Q: The target is a DUF4468 domain-containing protein from Flavobacteriaceae.

Target sequence: MIKTFRNNLKKMKNLIIITLLITTSSIFSQTIEFEKVVQTDNSATKGILFDRLSSRLIEYNAGQAKYDKNIVQSDKEIGVIKFKQSMEYNPDGNRSDDGFVNYNVSVFFKDGRFKIILSDLIHEGKGISLYEITNDSEYPHAKTNFLKFRKKAWIELKEYLNIEMPKRISILENMILQPTEQEKDW

Starting nanobody: QVQLQESGGGLVQPGGSLRLSCAASGLTFIVEYMSWYRQAPGKERELVATTIVGDDDTQYADSVKGRFTISRDNAKNTVSLQMNSLKPEDTAVYYCNLEGREGGEPAEYWGQGTQVTVSS

A: All structures and binding outcomes here are predictions, not measurements.

Q: With each chain numbered sequentially, the first step swaps the binder's Glu32 to Met in CDR1. What happens?

A: Predicted affinity falls sharply. Glu32 rests against the target's Ile128 and hydrogen-bonds to its Tyr131 and Ser129 backbone. The variant cannot be placed reliably, probably because methionine cannot replace those bonds. The starting design stays.

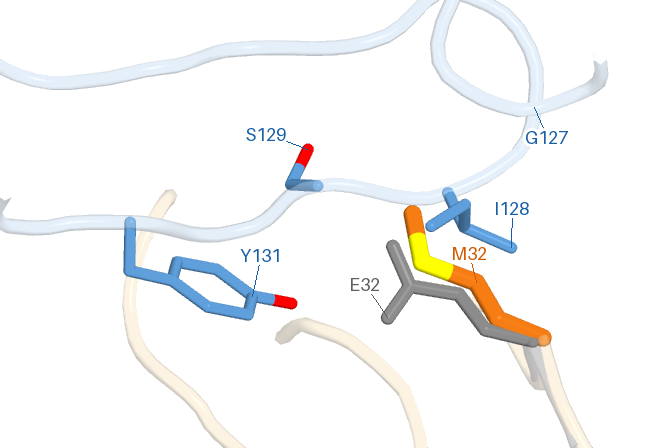
Glu32 to Met is overlaid on the earlier pose, with the old side chain gray, the new one orange, and target residues including Ile128, Ser129 and Tyr131 blue. The close-ups each come from a single predicted structure, whose polar contacts are dashed; the description keeps to bonds found in a majority of the models.

Q: What about Ile52 to Asn with Asp55 to Ser, in the binder's CDR2?

A: The calculation strongly disfavors the pair, so it is dropped. Ile52 lies against the target's Phe149, and Asp55 hydrogen-bonds to its Ser96. No dependable pose emerges afterward. Polar asparagine may suit the aromatic ring poorly, but either swap could be responsible.

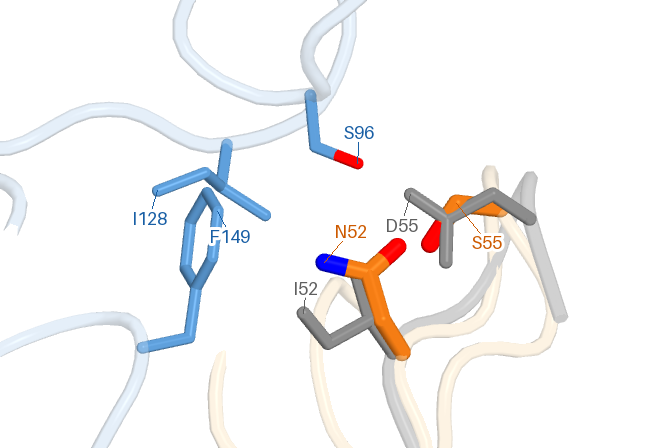
Ile52 to Asn and Asp55 to Ser are overlaid near target Ser96, Ile128 and Phe149.

Q: And Asp57 to Gly with Gln59 to Pro, in the same loop?

A: This step is computed to be very unfavorable and is discarded. Asp57 only grazes the target's Phe149, but Gln59 hydrogen-bonds to the target backbone at Phe146 and Lys148. The new arrangement is uncertain. Proline cannot supply those bonds, and either swap might distort the loop.

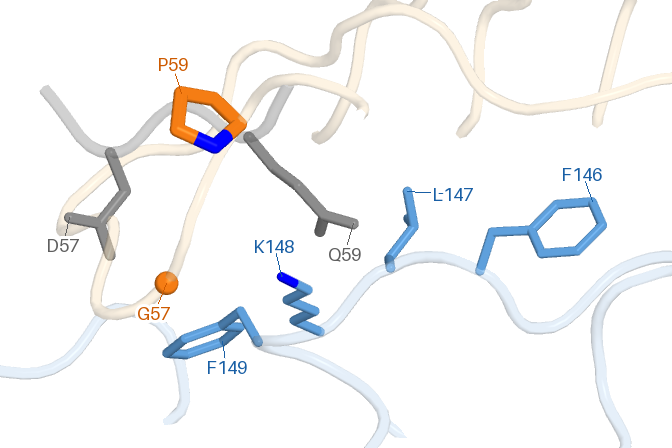
Asp57 to Gly and Gln59 to Pro are overlaid beside target Phe146 through Phe149.

Q: How does the binder's Ile52 to Met fare alone?

A: Predicted affinity falls steeply, so isoleucine stays. The complex is too uncertain to show whether methionine keeps the contact with the target's Phe149. Both side chains are hydrophobic, which suggests that isoleucine's compact, branched shape matters.

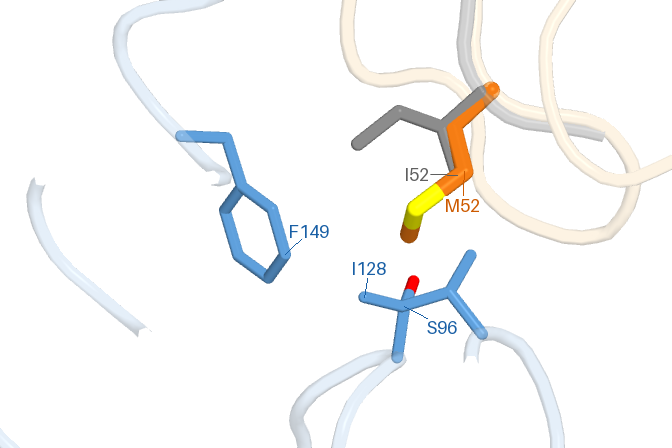
Ile52 to Met is overlaid near target Ser96, Ile128 and Phe149.

Q: What does Pro106 to Thr do in the binder's CDR3?

A: It is heavily disfavored by the calculation and set aside. Proline sits against the target's Tyr131, while the threonine variant has no trustworthy placement. Proline's ring may both stiffen the loop and offer a good surface to the tyrosine.

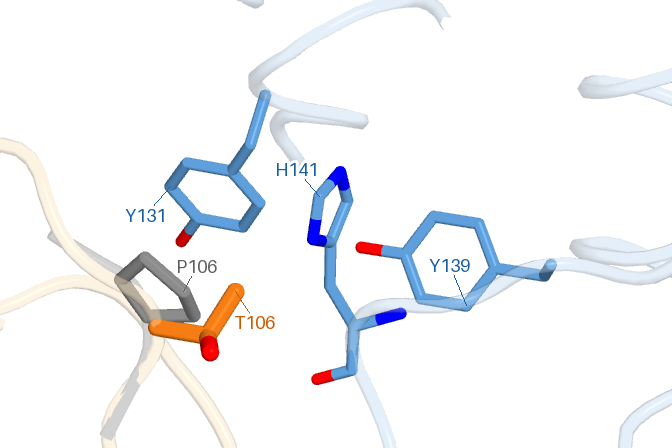
Pro106 to Thr is overlaid near target Tyr131, Tyr139 and His141.

Q: What about Asp57 to Arg in the binder's CDR2?

A: Predicted affinity rises, making this the best design so far. Where aspartate hardly reached the target's Phe149, arginine lies against both Phe149 and Arg95, despite sharing the latter's positive charge. The binder's Tyr33 also gains contact with target Arg150, and its Asp55 adds a hydrogen bond to the target's Ser96 backbone. Better packing plausibly outweighs the repulsion.

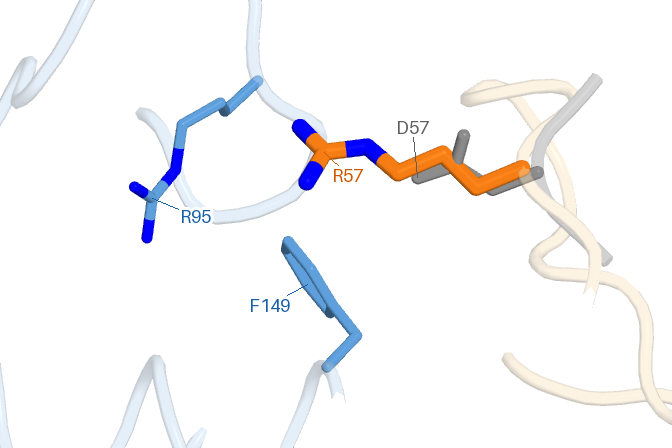
Asp57 to Arg is shown with target Arg95 and Phe149.

Q: Building on that, how do the binder's Asp55 to Leu in CDR2 and Pro106 to Val in CDR3 fare?

A: Together they are computed to be highly unfavorable, and neither is kept. Asp55 hydrogen-bonds to the side chain and backbone of target Ser96, while Pro106 meets target Tyr131 and His141. Leucine's side chain cannot form such bonds, but the variant has no reliable pose and the two effects cannot be separated.

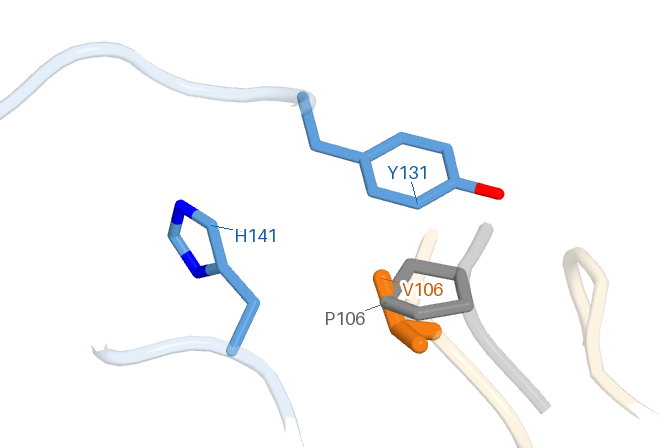
Pro106 to Val is shown with target Tyr131 and His141.

Q: And the binder's Gly54 to Tyr in CDR2, with Arg101 to Gln in CDR3?

A: The calculation favors this pair, which joins Arg57 in the best design so far. Gly54 had no consistent contact, whereas tyrosine lies across the target's Ser96, Lys126 and Gly127. Gln101 still touches target Tyr131 but lacks arginine's hydrogen bond to the target's Gly127 backbone.

Elsewhere, the binder's Asp55 loses its bond to the backbone of target Ser96, and its Arg57 no longer sits close to the like charge of target Arg95. The new aromatic surface may explain the gain, though this step isolates neither swap.

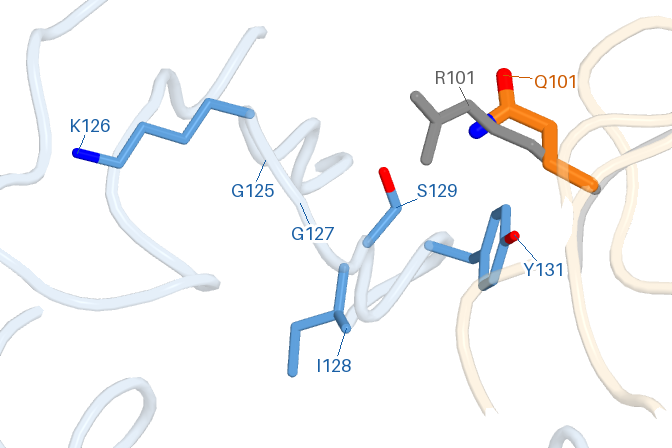
Arg101 to Gln is shown with target residues including Gly127 and Tyr131.

Q: What follows from the binder's Ile52 to Phe in CDR2 and Gly104 to Leu in CDR3?

A: Predicted affinity falls a long way, and both are dropped. Ile52 contacts the target's Phe149, while Gly104 only brushes its Tyr131. The new contacts are uncertain. Phenylalanine might crowd the space that isoleucine fits, although leucine could also contribute.

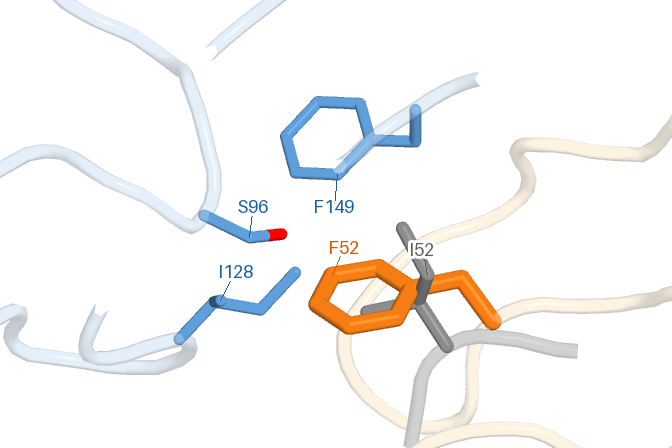
Ile52 to Phe is shown with target Ser96, Ile128 and Phe149.

Q: How about Gln59 to Met in the binder's CDR2?

A: The swap is computed to be strongly unfavorable, so glutamine remains. It rests against the target's Leu147 and Lys148 and bonds to the backbone of its Phe146 and Lys148. Methionine, which yields no convincing pose, is similar in size but has no amide, suggesting that those hydrogen bonds matter.

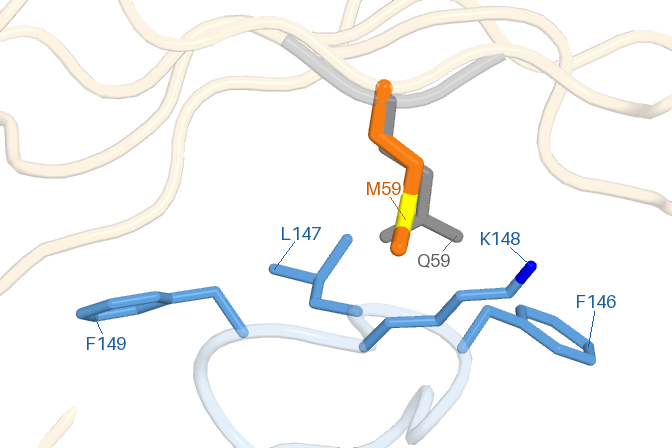
Gln59 to Met is overlaid beside target Phe146 through Phe149.

Q: And Gly104 to Ala in the binder's CDR3?

A: Predicted affinity is about unchanged, and glycine stays. Both residues merely skim the target's Tyr131, so the added methyl group seems to find little to engage.

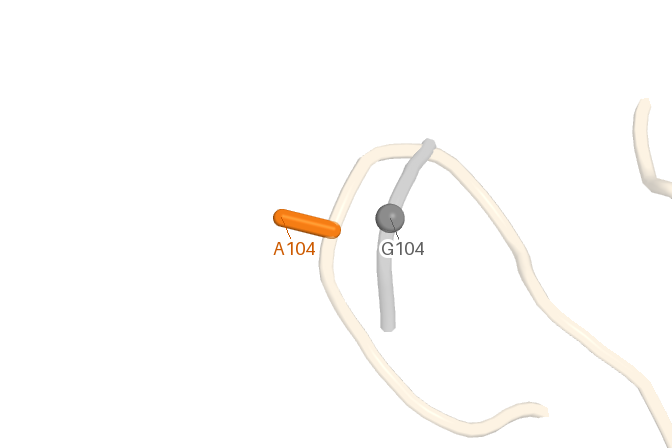
Gly104 to Ala is shown, with no target residue near enough to draw.

Q: What does Arg57 to Leu do in the binder's CDR2?

A: The calculation has no clear preference, so the best design so far keeps arginine. Both side chains lie against the target's Phe149. This suggests that the earlier gain comes from nonpolar contact with the ring and does not require a positive charge.

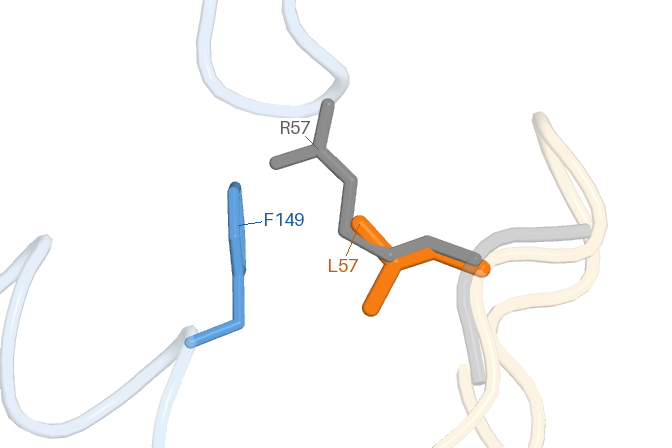
Arg57 to Leu is shown with target Phe149.

Q: What about Glu105 to Lys in the binder's CDR3?

A: The charge reversal is computed to be roughly neutral and is not adopted. Either residue makes only glancing contact with the target's Tyr131, so charge appears to matter little here.

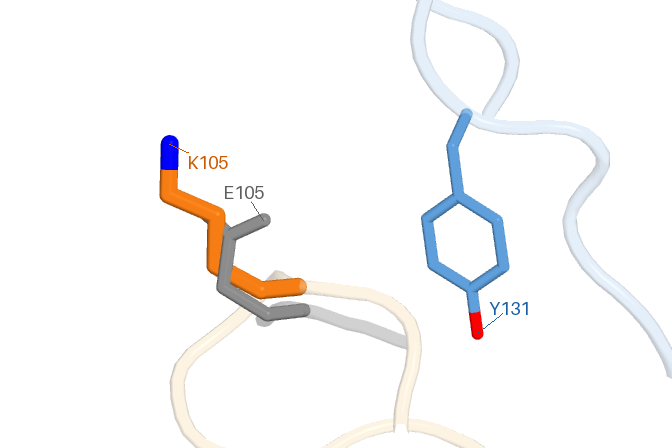
Glu105 to Lys is shown with target Tyr131.

Q: How do the binder's Thr50 to Val in CDR2 and Pro106 to Ile in CDR3 fare?

A: They are disfavored by the calculation and left out. Valine keeps threonine's contact with the target's Leu147. Isoleucine keeps proline's contacts with target Tyr131 and His141 and also reaches Ala142. The contacts do not explain the decline. Losing proline's rigidity is one possibility, but valine may share the blame.

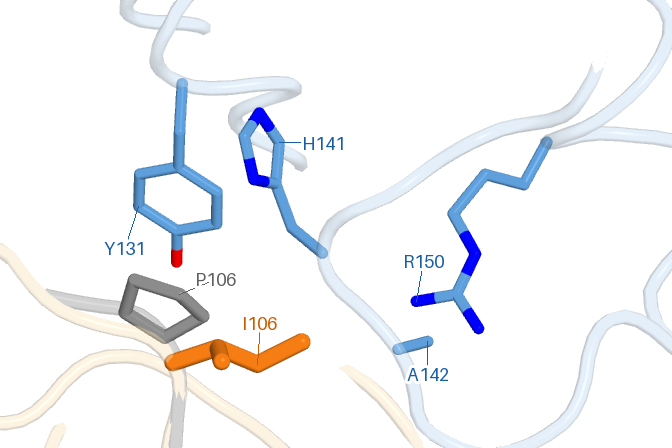
Pro106 to Ile is shown with target Tyr131, His141, Ala142 and Arg150.

Q: And Tyr54 to Glu in the binder's CDR2?

A: Predicted affinity falls sharply, so tyrosine is retained. It covers the target's Ser96, Lys126 and Gly127, whereas the glutamate variant cannot be positioned with confidence. A broad, neutral ring probably suits these loops better than a charged group that is costly to remove from water.

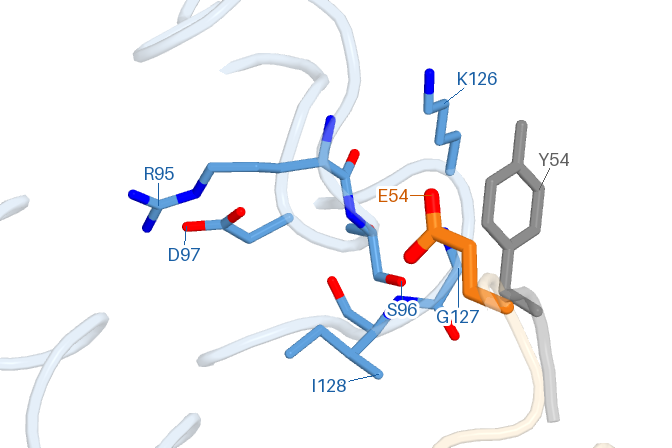
Tyr54 to Glu is overlaid near target residues including Ser96, Asp97, Lys126 and Gly127.

Q: Which design comes out best overall?

A: The one carrying Gly54 to Tyr, Asp57 to Arg and Arg101 to Gln. Its predicted affinity is far above the starting design's, though the interface is modelled with only moderate confidence.

Final sequence: QVQLQESGGGLVQPGGSLRLSCAASGLTFIVEYMSWYRQAPGKERELVATTIVYDDRTQYADSVKGRFTISRDNAKNTVSLQMNSLKPEDTAVYYCNLEGQEGGEPAEYWGQGTQVTVSS

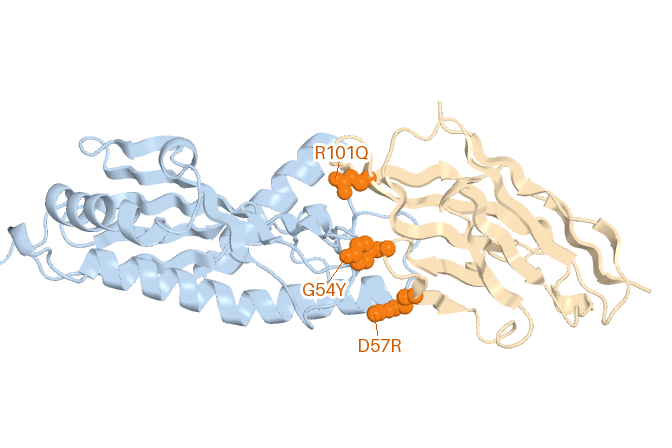
The whole final complex shows the target pale blue and the binder pale orange, with side chains that differ from the start as orange spheres.

Q: What does this target want from a binder?

A: The predictions favor a binder that engages two target stretches, Lys126 to Tyr131 and Phe146 to Arg150. Hydrogen-bonding side chains at the binder's Glu32 and Gln59 appear to anchor it to their backbones. Around these, the calculation prefers branched Ile52, aromatic Tyr54, rigid Pro106, and a residue at binder position 57 that reaches target Phe149, such as arginine or leucine.

The binder's Tyr33, Tyr37, Leu47 and Thr50 add packing, its Asp55 bonds to target Ser96, and its Glu99 forms a salt bridge with target Arg150, though no step isolates their contributions. Alanine at binder position 104 or lysine at 105 makes little predicted difference.

The predictions argue against trading the polar anchors for methionine, reshaping Ile52, putting glutamate at position 54 or replacing Pro106.